Designing a minibinder against an AsnC family transcriptional regulator

Our target is an AsnC family transcriptional regulator, with this sequence: MHELWQHPKSNELMAATGQIDGSFPTAQMKPKQITLDRLDWRILEALQCNARISNTELGKQIGLSQPAVTARIKRLEEQGVIEGYAARINPGLVGRGIAAIVRVRTTHAQIKHCLSAFEAMPEIIEAHRITGEDCFMVRIVVEDMTQLEVAIDTLARFGPVTTAVVLASYPPKAIRGSSL

We start from this minibinder: NEEARRQLRKDLREVLEARHEDAVAIADSWAKSGDTPEDRADRRREAREADERYERRRQAAYEKYERNQ

Structure prediction before any mutation:
């Protein structure tokens, strides 16, 4: 990753950008910003609502030909604006009746071990490194309180944990462009 | 029978509300819990007892429904 960082004279250095080894950015790096036009935003909004919409139908909705929609979607994927596609699952209907938000307060030296533990725990479906007194916030879905206790006990090896049981979840909202 | 199904839905909502109340109380208890072997055993016991209460209440709701059919 450092190969993009040349050491010329200091005033000749362009704003170096993050590179990255495929994990969290090292810090201080600004994300690359992509300029999106109005039609790009309409495509993104439609796909966040229903990613199974055909390019032909999407084109009808936004006033573009199917090849034009296809080209824009491909560009948005290549630029990383679209990170991927996935189904959303109702955890309760598949037997995961307990959900929790757990914060883990750990040391800087333990961060890699926490990330490894998260990868080994399929009940953790979402993880964030956060500011404040806690280092991580994770979302856990499990079958019952016994499984939740086991998960929390595992995470407590890395430091104090705070557990909030989820009483309700509401539909996520799409990221939208600026008002037109 | 539609009346029995309506009662079952009402009873199951109450079972879920009780489960949530147990979960809230347990989360409060865990926030005050330490890390001794006894504390960990207490947390495990609390989780197990809440799961048993939930299953008992759930089973009672279905048994009542079967009687009312």
């Amino acid at each position: 990753m450092h190969e993009l960082w040349q050491h010329p004279k200091s005033n000749e250095l362009m704003a170096a950008t993050g590179q990255i080894d495929g994990s969290f950015p090292t810090a201080q790096m600004k994300p690359k910003q992509i300029t999106l036009d109005r039609l790009d935003w309409r495509i993104l909004e439609a796909l966040q609502c229903n990613a199974r919409i055909s390019n032909t139908e999407l084109g009808k909705q936004i006033g573009l030909s199917q090849p034009a929609v296809t080209a824009r979607i491909k560009r948005l994927e290549e630029q990383g604006v679209i990170e991927g596609y996935a189904a959303r699952i109702n955890p309760g209907l598949v037997g995961r009746g307990i959900a929790a938000i757990v914060r883990v307060r750990t040391t800087h030296a333990q961060i890699k071990h926490c990330l490894s533990a998260f990868e080994a725990m399929p009940e953790i479906i979402e993880a964030h490194r956060i500011t404040g007194e806690d280092c991580f916030m994770v979302r856990i879905v499990v079958e019952d309180m016994t499984q939740l206790e086991v998960a929390i006990d595992t995470l407590a090896r890395f430091g104090p944990v705070t557990t909030a049981v989820v009483l309700a979840s509401y539909p996520p909202k799409a990221i939208r462009g600026s008002s037109l | 029978n539609e009346e029995a199904r309506r009662q079952l839905r009402k009873d199951l909502r109450e079972v879920l509300e009780a489960r949530h109340e147990d979960a809230v109380a347990i989360a409060d208890s865990w926030a005050k819990s330490g890390d001794t072997p006894e504390d960990r055993a207490d947390r495990r016991r609390e989780a197990r007892e809440a799961d048993e209460r939930y299953e008992r209440r759930r089973q009672a709701a279905y048994e009542k429904y079967e009687r009312n059919q």

Nobody has measured binding here; every structure and outcome is a computed prediction.

Step 1. We begin with Ala23Arg + Arg40Gln. In the binder's first helix, Ala23 rests against target Met145 and Val165; in its second, Arg40 grazes target Glu149 and Asp153. The pair is worth a look, because it is predicted to impair binding severely. The binder can no longer be placed reliably. Arginine may be too large and polar for alanine's hydrophobic spot, although we cannot separate the two substitutions. The starting design remains our best so far, the incumbent.

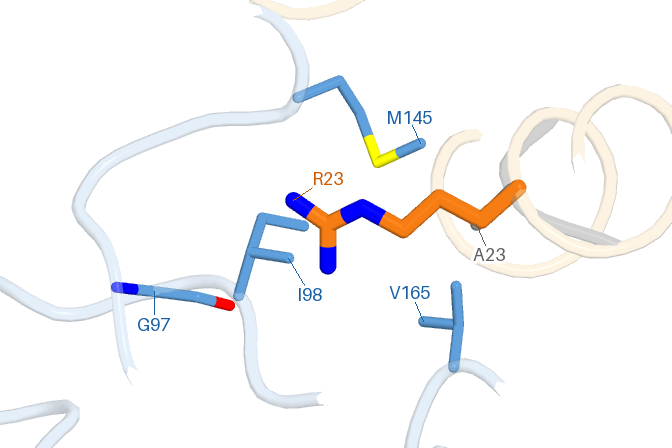
Ala23Arg overlaid on the earlier design's pose, with the old side chain gray, the new one orange, and target Gly97, Ile98, Met145 and Val165 blue. The close-ups each come from a single predicted structure, whose polar contacts are dashed; a bond that most other predictions lack is treated as absent in the text.

Step 2. Next comes Leu16Lys + Glu46Gln, one in each binder helix, at positions with no steady target contact. The resulting complex is likely tighter than the incumbent's, so we carry both forward. Neither new residue engages the target, and binder Arg43 actually loses its salt bridge to target Asp153. The contacts do not explain this gain.

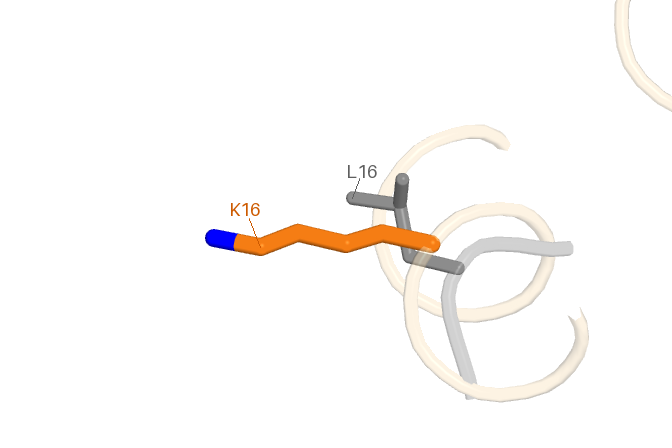
Leu16Lys, with no target residue near enough to draw.

Step 3. Now take Arg19Phe + Arg43His. First-helix Arg19 lies against target Ile98 and hydrogen bonds to the backbone of Glu143, while second-helix Arg43 brushes target Glu149 and Asp153. Relative to the incumbent, the pair is predicted to make a far poorer binder. No dependable arrangement of the complex emerges. Phenylalanine's side chain cannot supply that hydrogen bond, which may matter, but either substitution could be responsible.

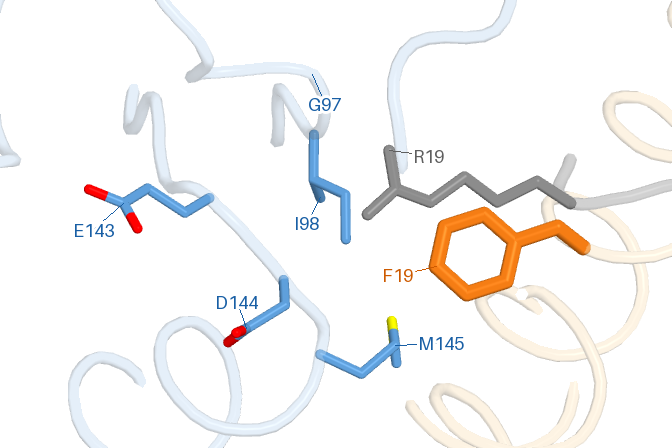
Arg19Phe beside target Gly97, Ile98, Glu143, Asp144 and Met145.

Step 4. Both parts of His20Leu + Asp28Glu fall in the first helix. His20 leans on target Leu167, and Asp28 has no consistent partner. This pair deserves attention because it improves predicted binding, and it joins the incumbent. Leu20 still meets target Leu167, while Glu28 stays clear. Matching leucine with leucine plausibly makes a better hydrophobic contact, though we never see that substitution alone. Binder Val24, meanwhile, eases away from the same target leucine.

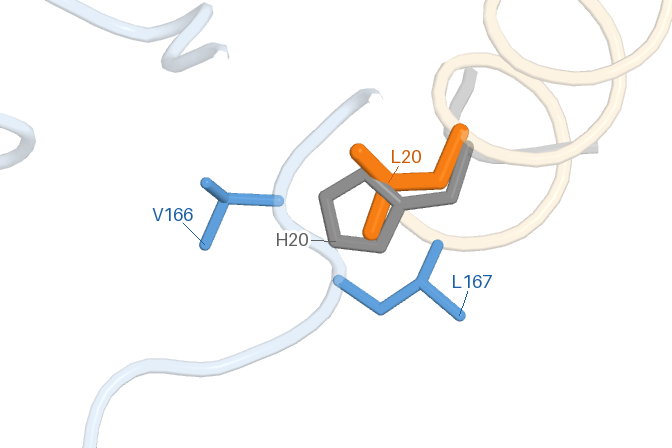
His20Leu near target Val166 and Leu167.

Step 5. Arg48Met changes a second-helix residue that only skims target Thr146. The complex is likely about as tight as before, and the incumbent stays. Methionine skims the same threonine, and binder Leu20 loses its packing against target Leu167. Position 48 seems too peripheral for its charge to matter much.

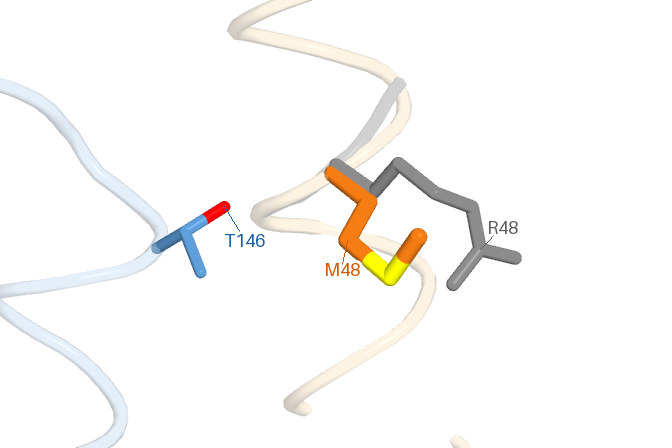
Arg48Met next to target Thr146.

Step 6. Back in the first helix, consider Ala27Lys, where the alanine lightly touches target Thr163 and Val165. Compared with the incumbent, this is expected to be a poorer binder, so we keep alanine. The lysine does settle against target Val165, but bringing a long, charged side chain to a hydrophobic residue may cost more than the contact returns.

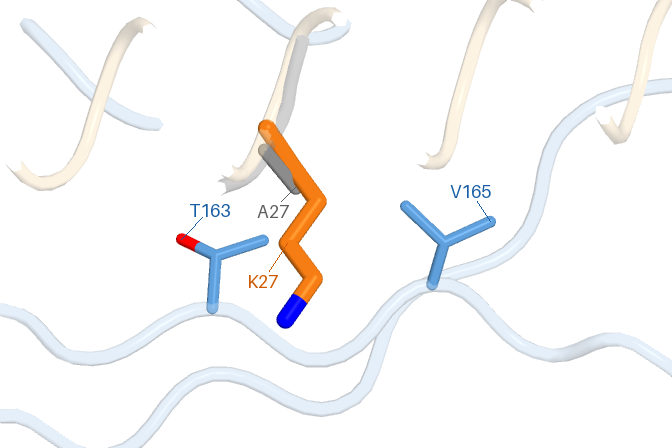
Ala27Lys with target Thr163 and Val165.

Step 7. Ala47Glu replaces a second-helix alanine that sits against target Met145. It is instructive because it sharply impairs predicted binding, and we drop it. There is no trustworthy model of the complex to inspect. Presumably a spot that suits a methyl group has trouble accommodating a larger side chain whose charge needs water or a polar partner.

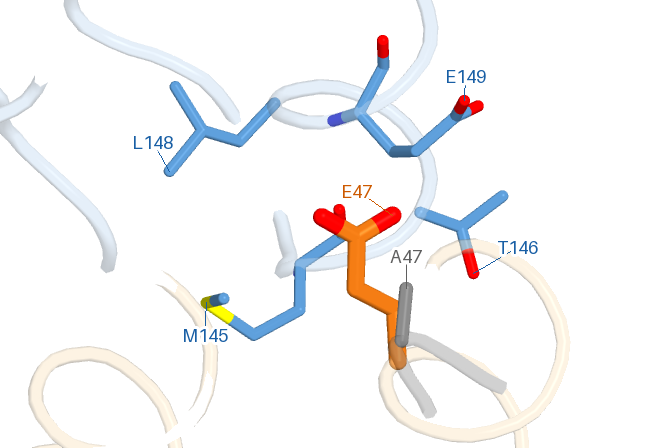
Ala47Glu overlaid on the earlier design's pose, among target Met145, Thr146, Leu148 and Glu149.

Step 8. We turn to Trp30Tyr + Arg43Gln. First-helix Trp30 spreads across target Met145, Leu148, Glu149 and Ile152, while Arg43 just reaches target Glu149 and Asp153. The complex bearing this pair is likely much looser than the incumbent's. Tyr30 lies on target Ile152, Asp153 and Ala156, hydrogen bonding to the aspartate. Gln43 packs against target Glu149 as binder Arg44 lets go of it, and binder Val24, Ala27 and Ala50 gain contacts. These additions may fail to replace tryptophan's hydrophobic coverage, but losing the arginine could also account for the result.

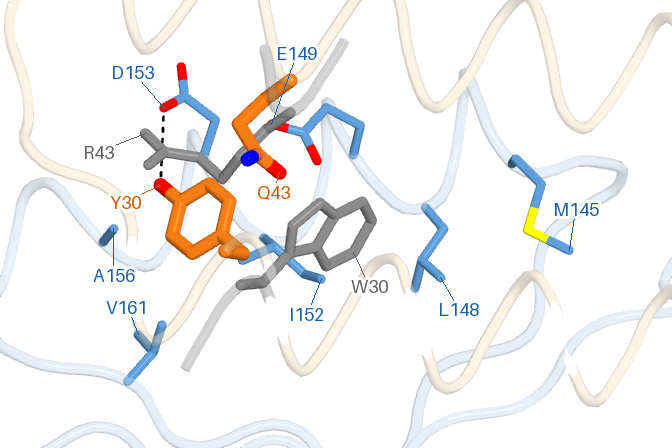
Trp30Tyr + Arg43Gln with target residues including Met145, Leu148, Glu149, Ile152, Asp153 and Ala156.

Step 9. Val24Ser alters a first-helix residue in glancing contact with target Val165 and Leu167. Relative to the incumbent, it makes a better binder in the prediction, and we adopt it. Serine itself only grazes target Val165. The new packing appears elsewhere: binder Ala27, Arg43 and Ala50 now meet target Thr163, Glu149 and Met145, respectively. Removing the branched valine perhaps lets both helices seat more closely.

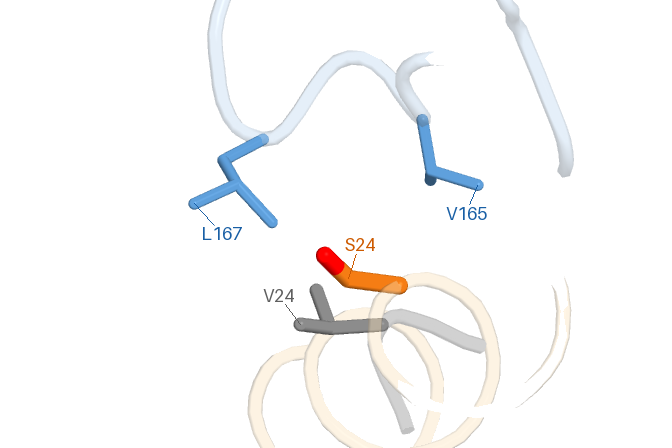
Val24Ser beside target Val165 and Leu167.

Step 10. Now consider Arg43Met. In the current incumbent, Arg43 runs alongside target Glu149 and forms a salt bridge with target Asp153. The substitution merits a look because it is predicted to weaken binding greatly, so arginine stays. Methionine preserves the Glu149 contact but cannot pair with a charge. With nothing else substituted, we can reasonably infer that this acidic patch rewards a positive side chain.

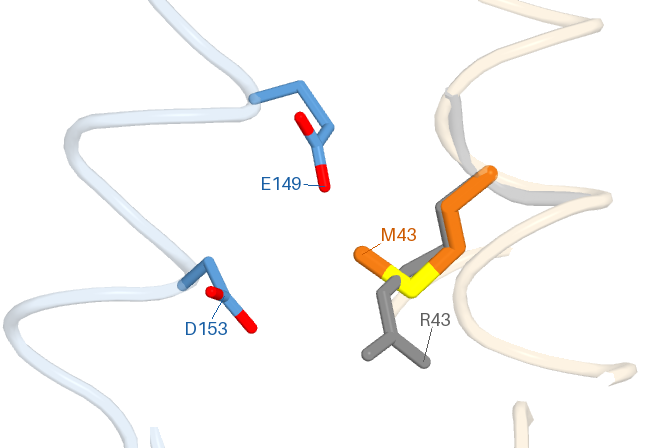
Arg43Met with target Glu149 and Asp153.

Step 11. Ala23Gly + Ser24Pro changes neighbors in the first helix. Ala23 nestles against target Met145 and Val165, and Ser24 brushes that valine. This complex is likely far looser than the incumbent's. Gly23 makes only faint contact with target Val165, as does Pro24 with target Leu167, and binder Ala27 and Ala50 lose their packing. Glycine is flexible and proline lacks a backbone hydrogen bond donor, so either could unsettle the helix.

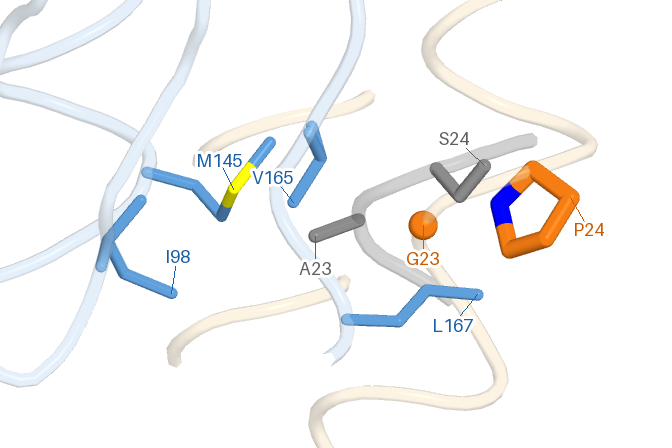
Ala23Gly + Ser24Pro near target Ile98, Met145, Val165 and Leu167.

Step 12. In Ala23Val + Trp30His, both original residues touch target Met145; the alanine also meets target Val165, and the tryptophan covers target Leu148, Glu149 and Ile152. Against the incumbent, the pair yields a poorer predicted binder. Val23 adds target Ile98 to alanine's contacts, while His30 rests on just target Ile152 and Asp153. Binder Asp22 now reaches target Met145, and binder Ile26 reaches target Leu148 and Glu149. The interface appears to rearrange, and we cannot assign the loss from this pair alone.

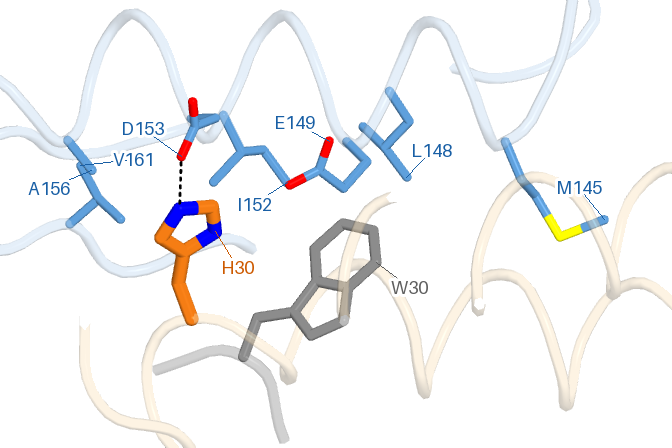
Trp30His with target residues including Met145, Leu148, Glu149, Ile152 and Asp153.

Step 13. Asp51Lys reverses a charge in the second helix. Asp51 contacts target Asp144, despite their like charges, as well as Met145. It also hydrogen bonds to the target backbone at Met145 and Thr146, and to the Thr146 side chain. The reversal is worth examining because it impairs modelled binding, and we leave it behind. Lysine packs against target Asp144 and forms a salt bridge with it, but the hydrogen bonds disappear. They are probably worth more than the new charge pair.

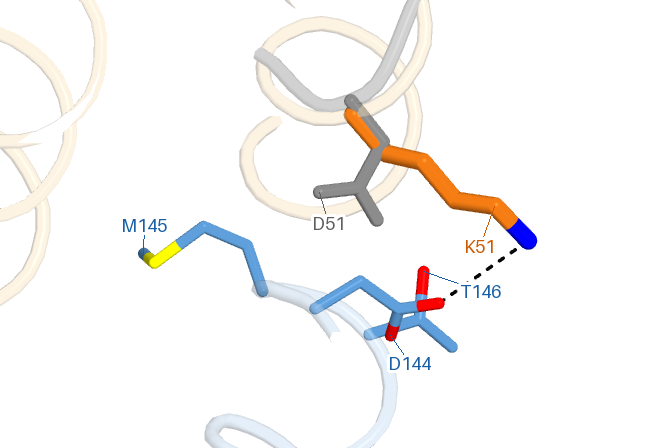
Asp51Lys beside target Asp144, Met145 and Thr146.

Step 14. Next is Ala23Leu + Ser24Glu, starting again from an alanine against target Met145 and Val165 and a serine at the edge of that valine. The complex is likely much looser than with the incumbent. Leu23 contacts target Ile98, Met145 and Val165, and Glu24 meets target Leu167, but binder Ala27 and Ala50 come off their partners. Extra bulk at either position may prop the helices away from the surface.

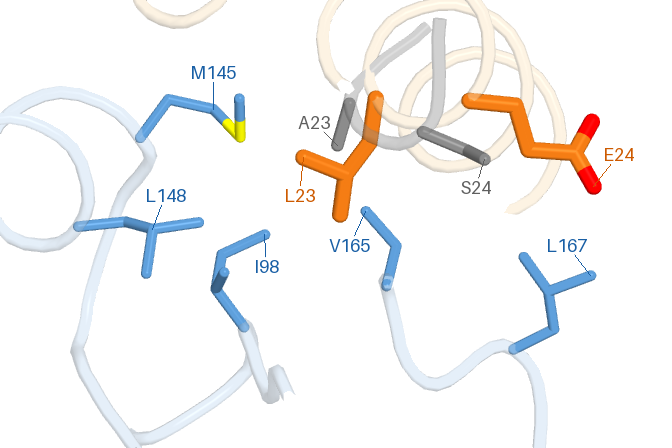
Ala23Leu + Ser24Glu among target Ile98, Met145, Leu148, Val165 and Leu167.

Step 15. Asp51Asn neutralizes the binder aspartate that sits by target Asp144 and hydrogen bonds to Met145 and Thr146. Relative to the incumbent, it makes a roughly equivalent binder in the prediction, so we retain aspartate. Asparagine still touches target Asp144 and bonds to the Met145 backbone and Thr146 side chain. Elsewhere, binder Ser24 closes on target Val165, and binder Arg43 gains a salt bridge to target Glu149. Hydrogen bonding seems to matter more at position 51 than negative charge does.

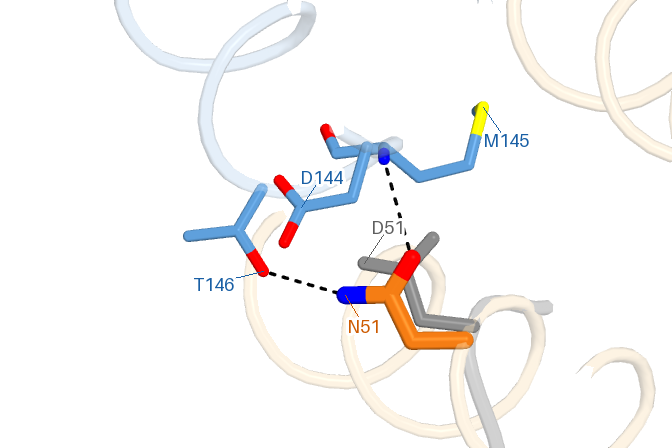
Asp51Asn with target Asp144, Met145 and Thr146.

Step 16. Ser24Ala removes the hydroxyl from a binder residue that scarcely reaches target Val165. It is worth a look because it hardly moves predicted binding, and serine stays. Alanine makes light contact with target Val165 and Leu167. That suggests serine's advantage over valine comes from its small size, with little owed to the hydroxyl.

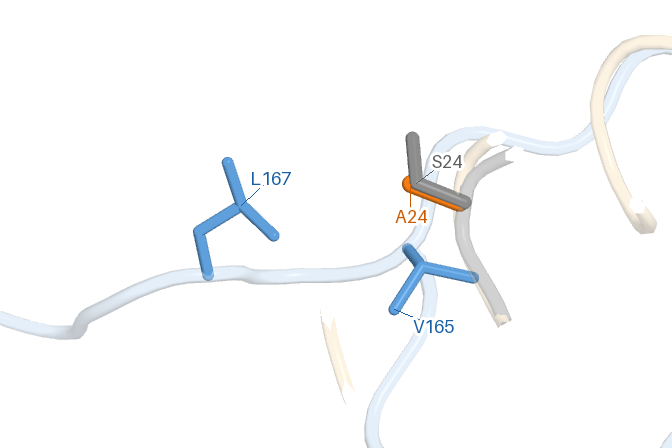
Ser24Ala near target Val165 and Leu167.

Step 17. Arg44Phe + Asp51Glu takes us to the second helix, where Arg44 grazes target Glu149 and Asp51, beside target Asp144, hydrogen bonds to Met145 and Thr146. The complex is likely far looser than the incumbent's. Its geometry is too uncertain for us to read contacts. The longer glutamate may overshoot aspartate's hydrogen bond partners, or phenylalanine may suit the acidic neighborhood poorly; we cannot tell which.

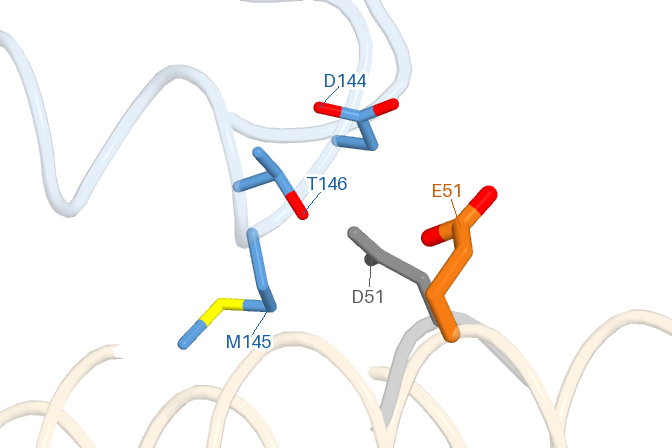
Asp51Glu overlaid on the earlier design's pose, with target Asp144, Met145 and Thr146.

Step 18. Here we take Ala23Val alone, enlarging the binder alanine that faces target Met145 and Val165. Relative to the incumbent, it is predicted to make a far poorer binder. Valine keeps both contacts, but binder Ala27 leaves target Thr163, and binder Arg43 loses its packing against target Glu149 and its salt bridge to Asp153. Even modest bulk here seems to disturb the wider fit. The loss was milder in step 12, so His30 may partly offset the valine.

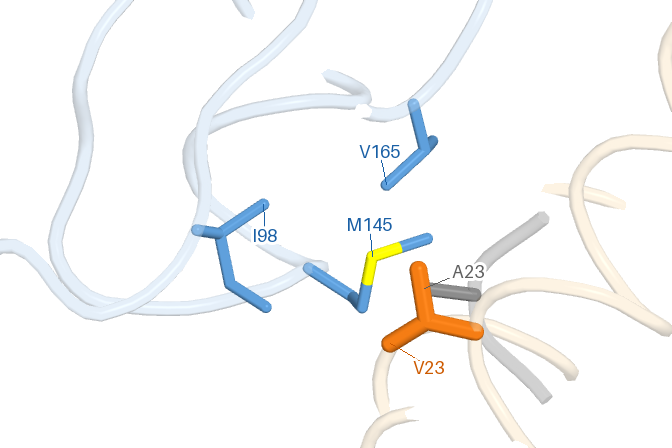
Ala23Val beside target Ile98, Met145 and Val165.

The best design overall is therefore the incumbent from step 9, carrying Leu16Lys + His20Leu + Val24Ser + Asp28Glu + Glu46Gln. It is predicted to bind far better than the starting design, and its interface is modelled with confidence.

Here is its sequence: NEEARRQLRKDLREVKEARLEDASAIAESWAKSGDTPEDRADRRRQAREADERYERRRQAAYEKYERNQ

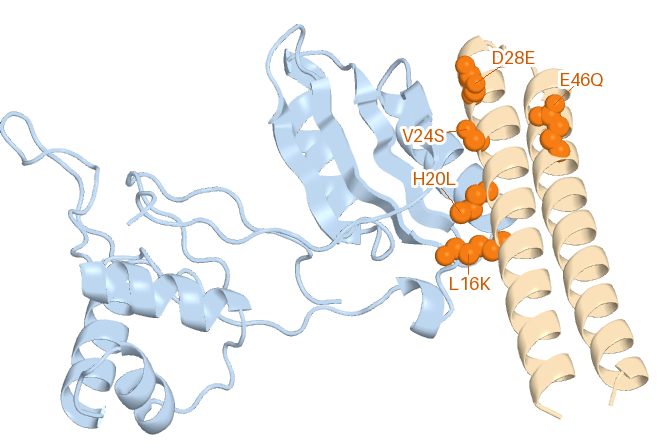
The whole final complex, with the target pale blue, the binder pale orange, and side chains that differ from the start as orange spheres.

So what does this target want? The predictions favor a close hydrophobic fit around target Met145, supplied by binder Ala23, Ile26, Trp30, Ala47 and Ala50. Trp30 extends that cover to target Leu148 and Ile152, although no step isolates its contribution. Alongside, binder Leu20 meets target Leu167, binder Ala27 meets target Thr163, and binder Arg19 lies over target Gly97 and Ile98 while bonding to the Glu143 backbone. Small side chains appear central to this fit: alanine is favored at binder positions 23, 27 and 47, and serine or alanine at 24.

The predictions also favor two polar anchors on the binder: arginine at 43, facing target Glu149 and Asp153, and aspartate or asparagine at 51, hydrogen bonding to target Met145 and Thr146. They argue against extra bulk at binder position 23, long charged side chains at 27 or 47, removing the charge at 43, and trading the hydrogen bonds at 51 for a salt bridge. Glycine and proline together in the first helix also fare badly. Above all, they favor keeping both helices seated, since a larger side chain that gains a contact locally can cost others across the interface.